Interviewer: The target is a Myb-like domain-containing protein from Rhizophagus irregularis: MENHQENTWPLYEEMLLFELVNEHGKKDWTLIASELAAKSFKKSSERTATNCKIKYDELFSNYYNPFIQQ

The starting binder is a nanobody: EVQLQASGGGLVQAGGSLRLSCAASGRTSFIVFMAWFRQAPGKEREFVTAIEWVDGITSYTDSVKGRFTISRDNAKNTVYLEMNSLKPEDTAVYYCATIEFGGRGPITDESAYAYWGQGTQVTVSS

Predicted starting complex, target first:
Amino acid sequence: MENHQENTWPLYEEMLLFELVNEHGKKDWTLIASELAAKSFKKSSERTATNCKIKYDELFSNYYNPFIQQ
Amino acid sequence: EVQLQASGGGLVQAGGSLRLSCAASGRTSFIVFMAWFRQAPGKEREFVTAIEWVDGITSYTDSVKGRFTISRDNAKNTVYLEMNSLKPEDTAVYYCATIEFGGRGPITDESAYAYWGQGTQVTVSS
Repeated sequence: MENHQENTWPLYEEMLLFELVNEHGKKDWTLIASELAAKSFKKSSERTATNCKIKYDELFSNYYNPFIQQ
Repeated sequence: EVQLQASGGGLVQAGGSLRLSCAASGRTSFIVFMAWFRQAPGKEREFVTAIEWVDGITSYTDSVKGRFTISRDNAKNTVYLEMNSLKPEDTAVYYCATIEFGGRGPITDESAYAYWGQGTQVTVSS
């Protein structure tokens, strides 16, 4: 009943996600999710291809959106 | 951390062309955007163009659209700025800069950029 996407990730995982996207590109989210789960010691069900892609898109939009000031 | 080396500037007549390069070295795995800014004498530094590192999505300030093209070579960690139909008002020191993961603010705001090159002079004579 909470957020269906679990929007709060540890900073370490956010950094890993960006590093993996830079390494693999934005095409193989299953591979990105598998490597992320392994390197962050998370269960694969917590870091799926879908929520990795959604999280990446969210971080990208929120951090570089011209209407988000900080 | 990232070190940036801008090069390719020079003197050219109006209507001419130049190609700038910006090579990144060091810890480049967190680059999200690379951008060019420019600063004319006596003016504030202004955004020119940026490229998203992974997919190559580009953005340009209006005064350079159709004349300038940014591109990237991720294997060399280098971006290029092809400047065509140059005008005297394009005269400036051109700086490249990066946004890394964790950066905040619009890509047009220089405060969002953590690392900056030394700049390269472009002079367009009339």

Where is the site?

Designer: It is a largely helical surface of the target, taking in residues from Leu11 to Lys26 and from Tyr56 to Phe67, though the starting nanobody has no reliable pose there. Numbering runs sequentially along each chain, without an antibody scheme. All structures and outcomes here are computed, and none has been measured.

Interviewer: Would phenylalanine in place of the binder's Val54, in CDR2, be worth keeping?

Designer: No, predicted binding declines. Neither version settles into a dependable pose, so contacts cannot explain why. The starting design remains the running best.

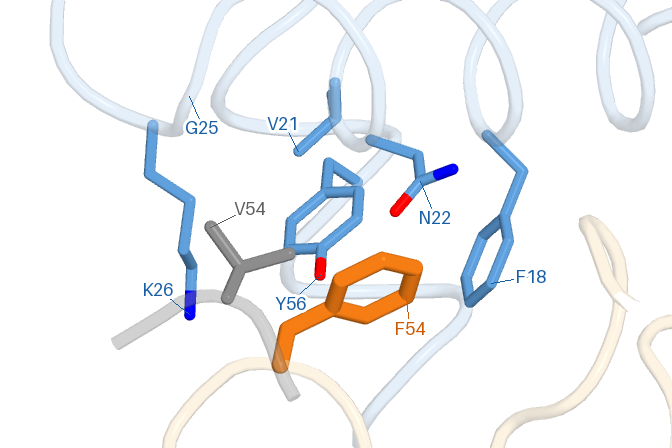
Phenylalanine in place of Val54 near the target's Val21, Asn22 and Lys26, with the old side chain gray, the new one orange and target residues blue. In every panel, a dashed line is a polar contact in that particular model; the text follows the consensus of the predictions, so the two can differ.

Interviewer: Does leucine in place of Phe30, in CDR1, reduce the binder's affinity?

Designer: No, it raises predicted affinity greatly. The binder now has a credible pose, with Leu30 resting against the target's Met15 and Glu19. A smaller, still hydrophobic side chain may fit this helix face more easily than a rigid ring. Leu30 joins the running best.

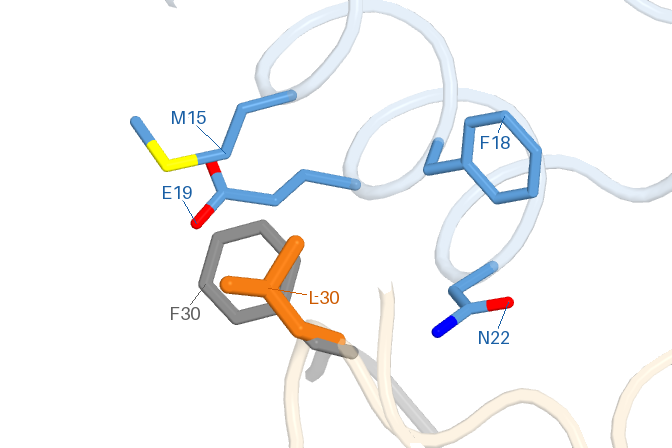
Leucine in place of Phe30, with the target's Met15, Phe18, Glu19 and Asn22.

Interviewer: Characterise the effect of tyrosine in place of Ile107, in CDR3.

Designer: Favourable: modelled binding improves. Isoleucine only grazes the target's Asn65, Pro66 and Ile68. Tyrosine packs against Pro66 and forms a backbone-to-backbone hydrogen bond with the target's Tyr64. The binder's Gly103 and Gly105 gain backbone hydrogen bonds to the target's Tyr64 and Tyr63 respectively, and its Pro106 meets Pro66. Aromatic rings pair well with proline, which may help seat the whole loop. Tyr107 is carried forward.

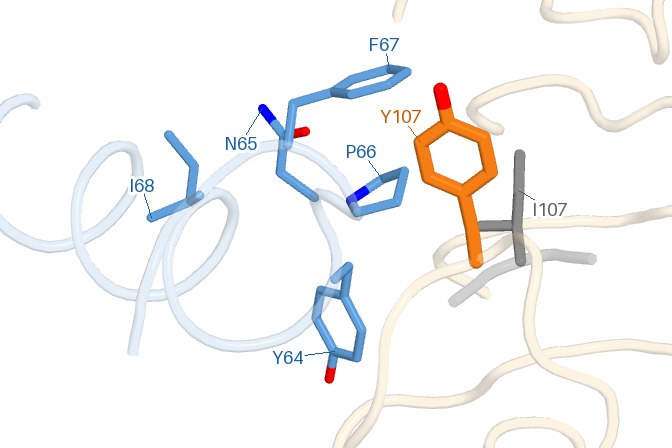
Tyrosine in place of Ile107, with the target's Tyr64, Asn65, Pro66 and Ile68.

Interviewer: How would binding shift if the binder took on glycine in place of Ala114?

Designer: It is predicted to stay about the same. Neither residue at this CDR3 position makes lasting contact with the target, so the methyl group presumably matters little. The running best keeps alanine.

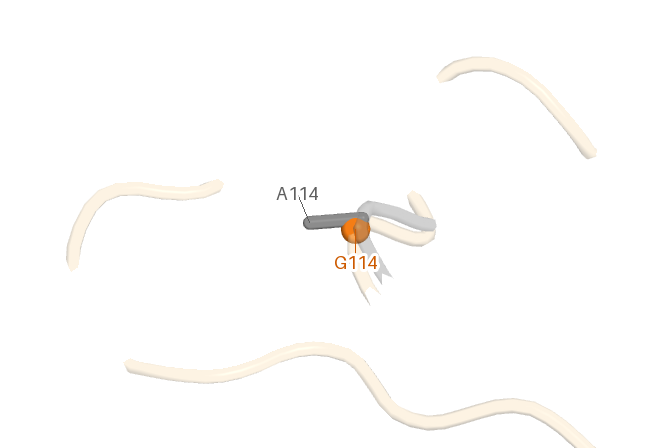
Glycine in place of Ala114, with no target residue near enough to draw.

Interviewer: How would glutamine in place of Ser29, together with proline in place of Val54, change the interaction?

Designer: The pair is expected to weaken it. In CDR1, Ser29 packs against and hydrogen-bonds to the target's Glu19, and its backbone bonds to Asn22; glutamine keeps only the backbone bond. Val54 touches the target's Val21, Asn22, Gly25 and Lys26, while proline reaches just Val21 and Lys26. Either loss could be responsible, and neither mutation is kept.

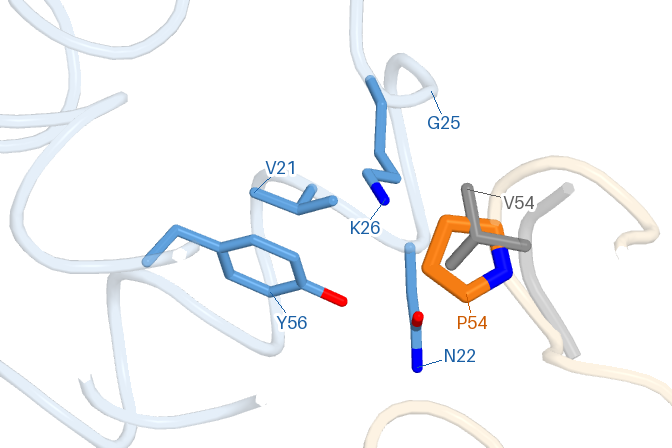
Proline in place of Val54, with the target's Val21, Asn22, Gly25 and Lys26.

Interviewer: Would isoleucine in place of Val54 be worth adopting?

Designer: No, computed binding declines sharply. Isoleucine keeps the target's Val21 and Asn22 but loses Gly25 and Lys26, and the binder's Ser29 stops packing against Glu19. That much disruption from one extra carbon suggests a spot closely matched to valine's size and shape. Valine stays.

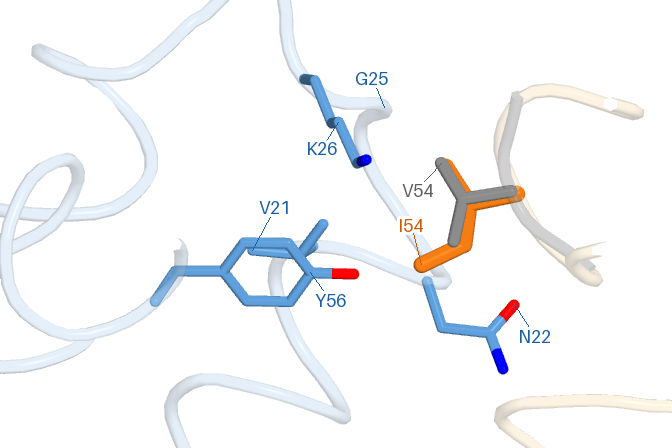
Isoleucine in place of Val54, with the target's Val21, Asn22, Gly25 and Lys26.

Interviewer: Does tryptophan in place of Tyr107 reduce the binder's affinity?

Designer: Yes, it reduces predicted affinity. Tryptophan lies against the target's Asn65, giving up both the Pro66 packing and the backbone bond to Tyr64. Being aromatic is apparently not enough, and the larger ring may displace the loop. Tyrosine stays.

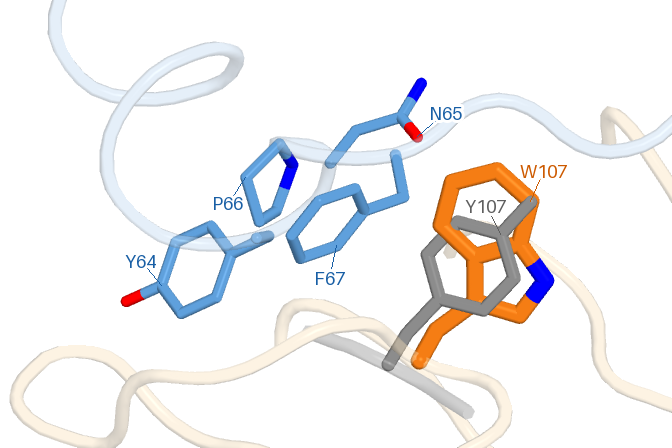
Tryptophan in place of Tyr107, with the target's Tyr64, Asn65 and Pro66.

Interviewer: Characterise the effect of methionine in place of Glu52, in CDR2.

Designer: Very unfavourable: modelled binding suffers badly. Both side chains pack on the target's Phe60, but neutral methionine cannot make glutamate's salt bridge with Lys26. The binder's Gly105 and Tyr107 also lose their backbone bonds to the target, although Gly102 gains one to Tyr64. The charge pair may help hold the whole binder in position. Glutamate is retained.

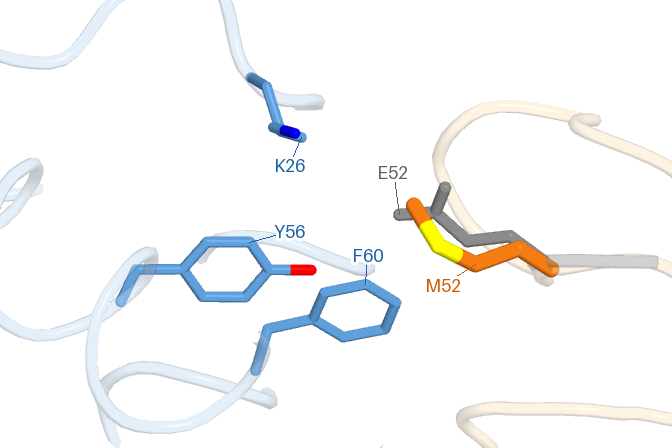
Methionine in place of Glu52, with the target's Lys26, Tyr56 and Phe60.

Interviewer: How would binding shift with histidine in place of Asp55, also in CDR2?

Designer: It would likely weaken a great deal, by prediction. Asp55 packs against the target's Lys26 and forms another salt bridge with it. With histidine, which is bulkier and lacks the negative charge, no trustworthy pose remains. That lysine seems to favour acidic partners, and aspartate stays.

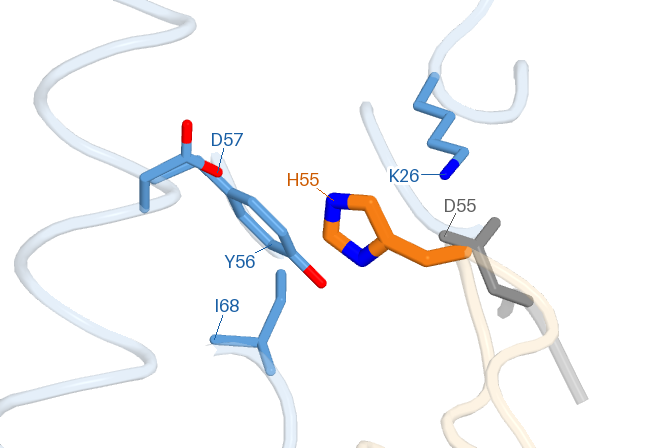
Histidine in place of Asp55, with the target's Lys26, Tyr56 and Asp57.

Interviewer: How would leucine in place of Ile99, plus methionine in place of Gly102, change the interaction?

Designer: These CDR3 mutations are predicted to strengthen it greatly. Leu99 packs on the target's Tyr64, as isoleucine does. Gly102 only brushes Tyr64, whereas methionine reaches the target's Leu11. The binder's Arg104 also meets Leu11, and its Phe101 gains packing on Tyr63 and a backbone bond to Tyr64, while Gly103 loses its own. Covering more hydrophobic surface plausibly helps, but the credit cannot be split between the mutations. Both enter the running best.

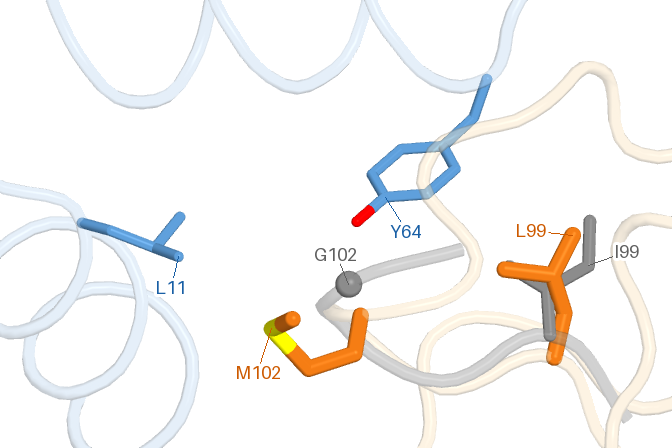
Leucine in place of Ile99 and methionine in place of Gly102, with the target's Leu11 and Tyr64.

Interviewer: Would tryptophan in place of Val32, in CDR1, be worth keeping?

Designer: No, predicted binding falls steeply. Valine nestles among the target's Phe18, Phe60 and Tyr64, and with tryptophan the pose becomes uncertain. Those rings probably leave too little room for so large a side chain. Valine stays.

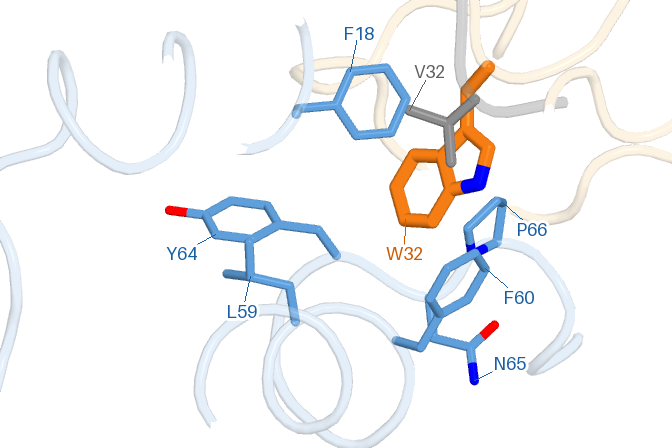
Tryptophan in place of Val32, with the target's Phe18, Phe60 and Tyr64.

Interviewer: Does asparagine in place of Tyr107 reduce the binder's affinity?

Designer: Yes, computed affinity drops. Asparagine scarcely reaches the target's Tyr64 and Pro66, and the backbone bond goes. The binder's Phe101 comes off Tyr63, and its Thr108 off Pro66. Its Arg104 trades packing on the target's Leu11 for a salt bridge with Glu14, which apparently does not compensate. Of the residues tried here, tyrosine seems best shaped to seat the loop, and it stays.

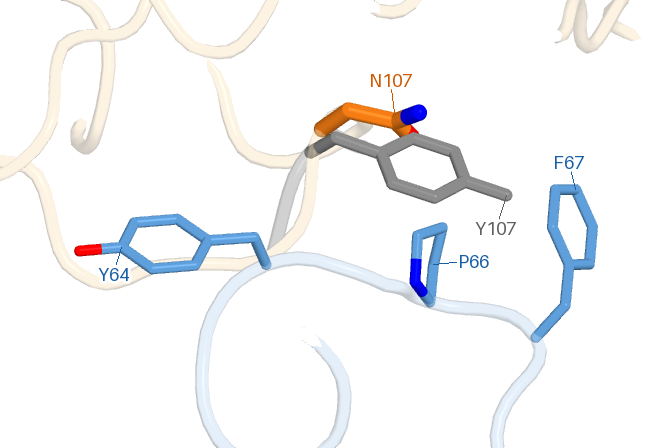
Asparagine in place of Tyr107, with the target's Tyr64, Pro66 and Phe67.

Interviewer: Characterise the effect of asparagine in place of Phe101, in CDR3.

Designer: Strongly unfavourable for predicted binding. Phenylalanine packs against the target's Leu11, Glu14, Met15, Phe18 and Tyr63, and its backbone bonds to Tyr64. Asparagine keeps only Met15 and Phe18, and the binder's Arg104 leaves Leu11. A small polar group probably cannot fill this mostly hydrophobic patch, so the mutation is dropped.

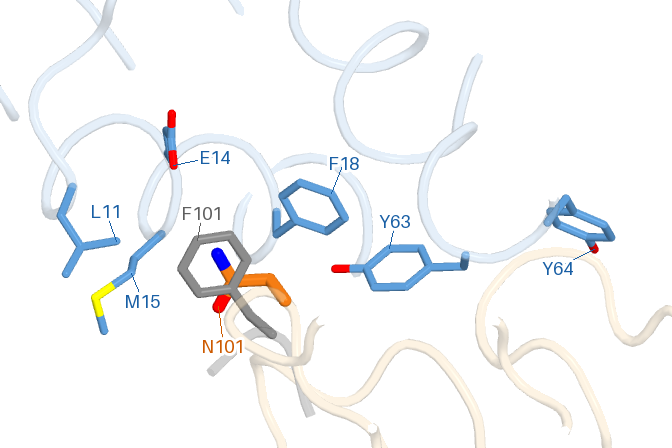
Asparagine in place of Phe101, with the target's Leu11, Glu14, Met15, Phe18 and Tyr63.

Interviewer: How would binding shift if the binder took on valine in place of Gly105?

Designer: It is expected to weaken severely. Glycine's backbone bonds to the backbone of the target's Tyr63, while valine only skims Asn62 and Tyr63. The pose moves: the binder's Val32 and Leu99 swap Tyr64 for Tyr63, which its Phe33 also meets and its Phe101 leaves. The close approach may depend on glycine's small size or backbone freedom. Glycine stays.

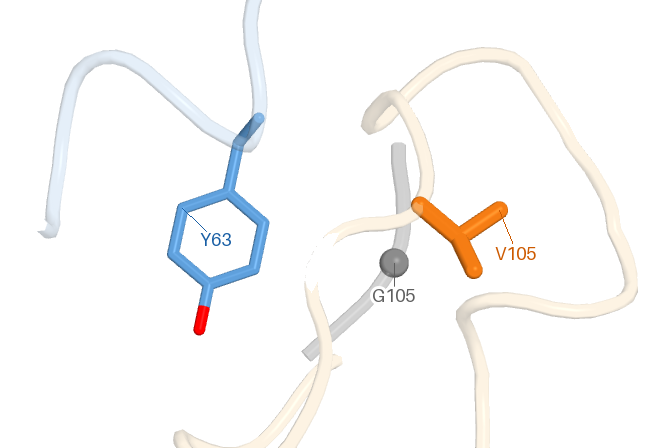
Valine in place of Gly105, with the target's Tyr63.

Interviewer: How would aspartate in place of Glu52 change the interaction?

Designer: Hardly at all, by prediction. The shorter acid keeps the salt bridge with the target's Lys26 and the packing on Phe60, though the binder's Arg104 slips off Leu11. Set beside the methionine step, this suggests charge matters more than length here. The running best keeps glutamate.

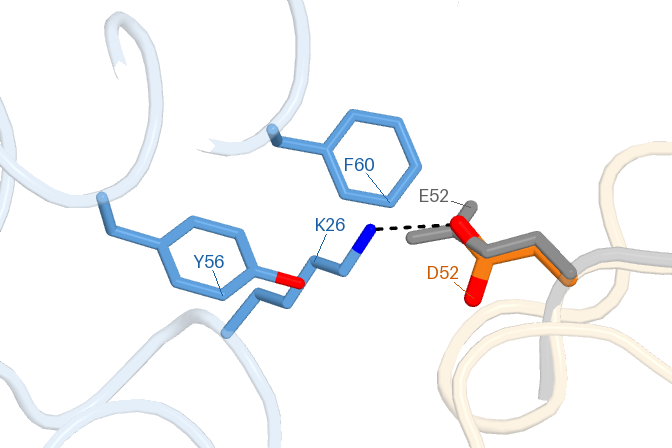
Aspartate in place of Glu52, with the target's Lys26, Tyr56 and Phe60.

Interviewer: Would lysine in place of Phe101 be worth adopting?

Designer: No, modelled binding declines heavily. Lysine forms a salt bridge with the target's Glu14, still packs on Glu14, Met15 and Phe18, and keeps the backbone bond to Tyr64, to which the binder's Gly103 now also bonds. But it loses the target's Leu11 and Tyr63, and the binder's Arg104 leaves Leu11. As with asparagine, the ring's broad hydrophobic contact seems hard to replace. Phenylalanine stays.

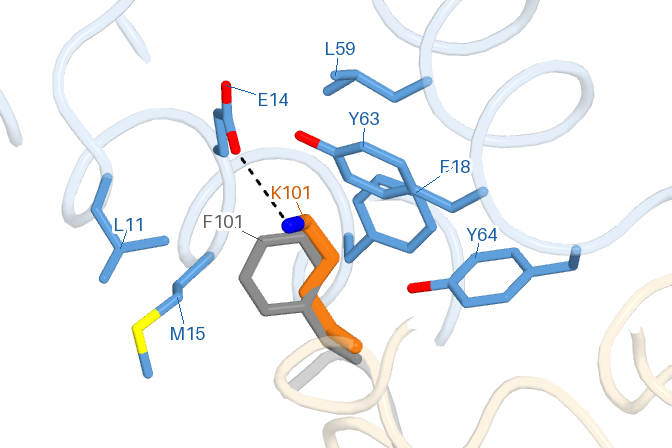
Lysine in place of Phe101, with the target's Leu11, Glu14, Met15, Phe18 and Tyr63.

Interviewer: Which design is best overall?

Designer: The one carrying Leu30, Leu99, Met102 and Tyr107, which has a confidently modelled interface and far better predicted binding than the start: EVQLQASGGGLVQAGGSLRLSCAASGRTSLIVFMAWFRQAPGKEREFVTAIEWVDGITSYTDSVKGRFTISRDNAKNTVYLEMNSLKPEDTAVYYCATLEFMGRGPYTDESAYAYWGQGTQVTVSS

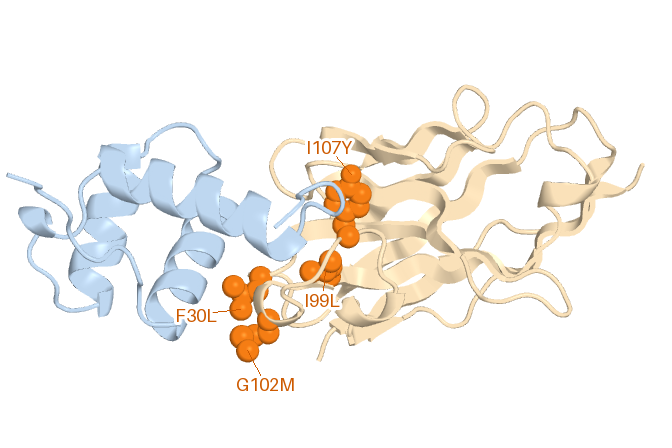
The whole final complex, with the target pale blue, the binder pale orange and side chains that differ from the start as orange spheres.

Interviewer: What does this target want from a binder?

Designer: The predictions favour closely fitted hydrophobic side chains: binder Leu30 on the target's Met15 and Glu19, Val32 among its aromatic rings, Val54 beside its Val21, and Phe101 spanning its Leu11, Met15, Phe18 and Tyr63. Binder Leu99 and Met102 are favoured as a pair. The target's Lys26 prefers acids at binder positions 52 and 55, while its Tyr63 to Pro66 stretch suits backbone pairing with binder Gly105 and Tyr107, the latter also packing on Pro66.

The predictions argue against extra bulk at binder positions 32, 54 and 105, tryptophan or asparagine at 107, removing either acid, and polar replacements for Phe101, even one that gains a salt bridge.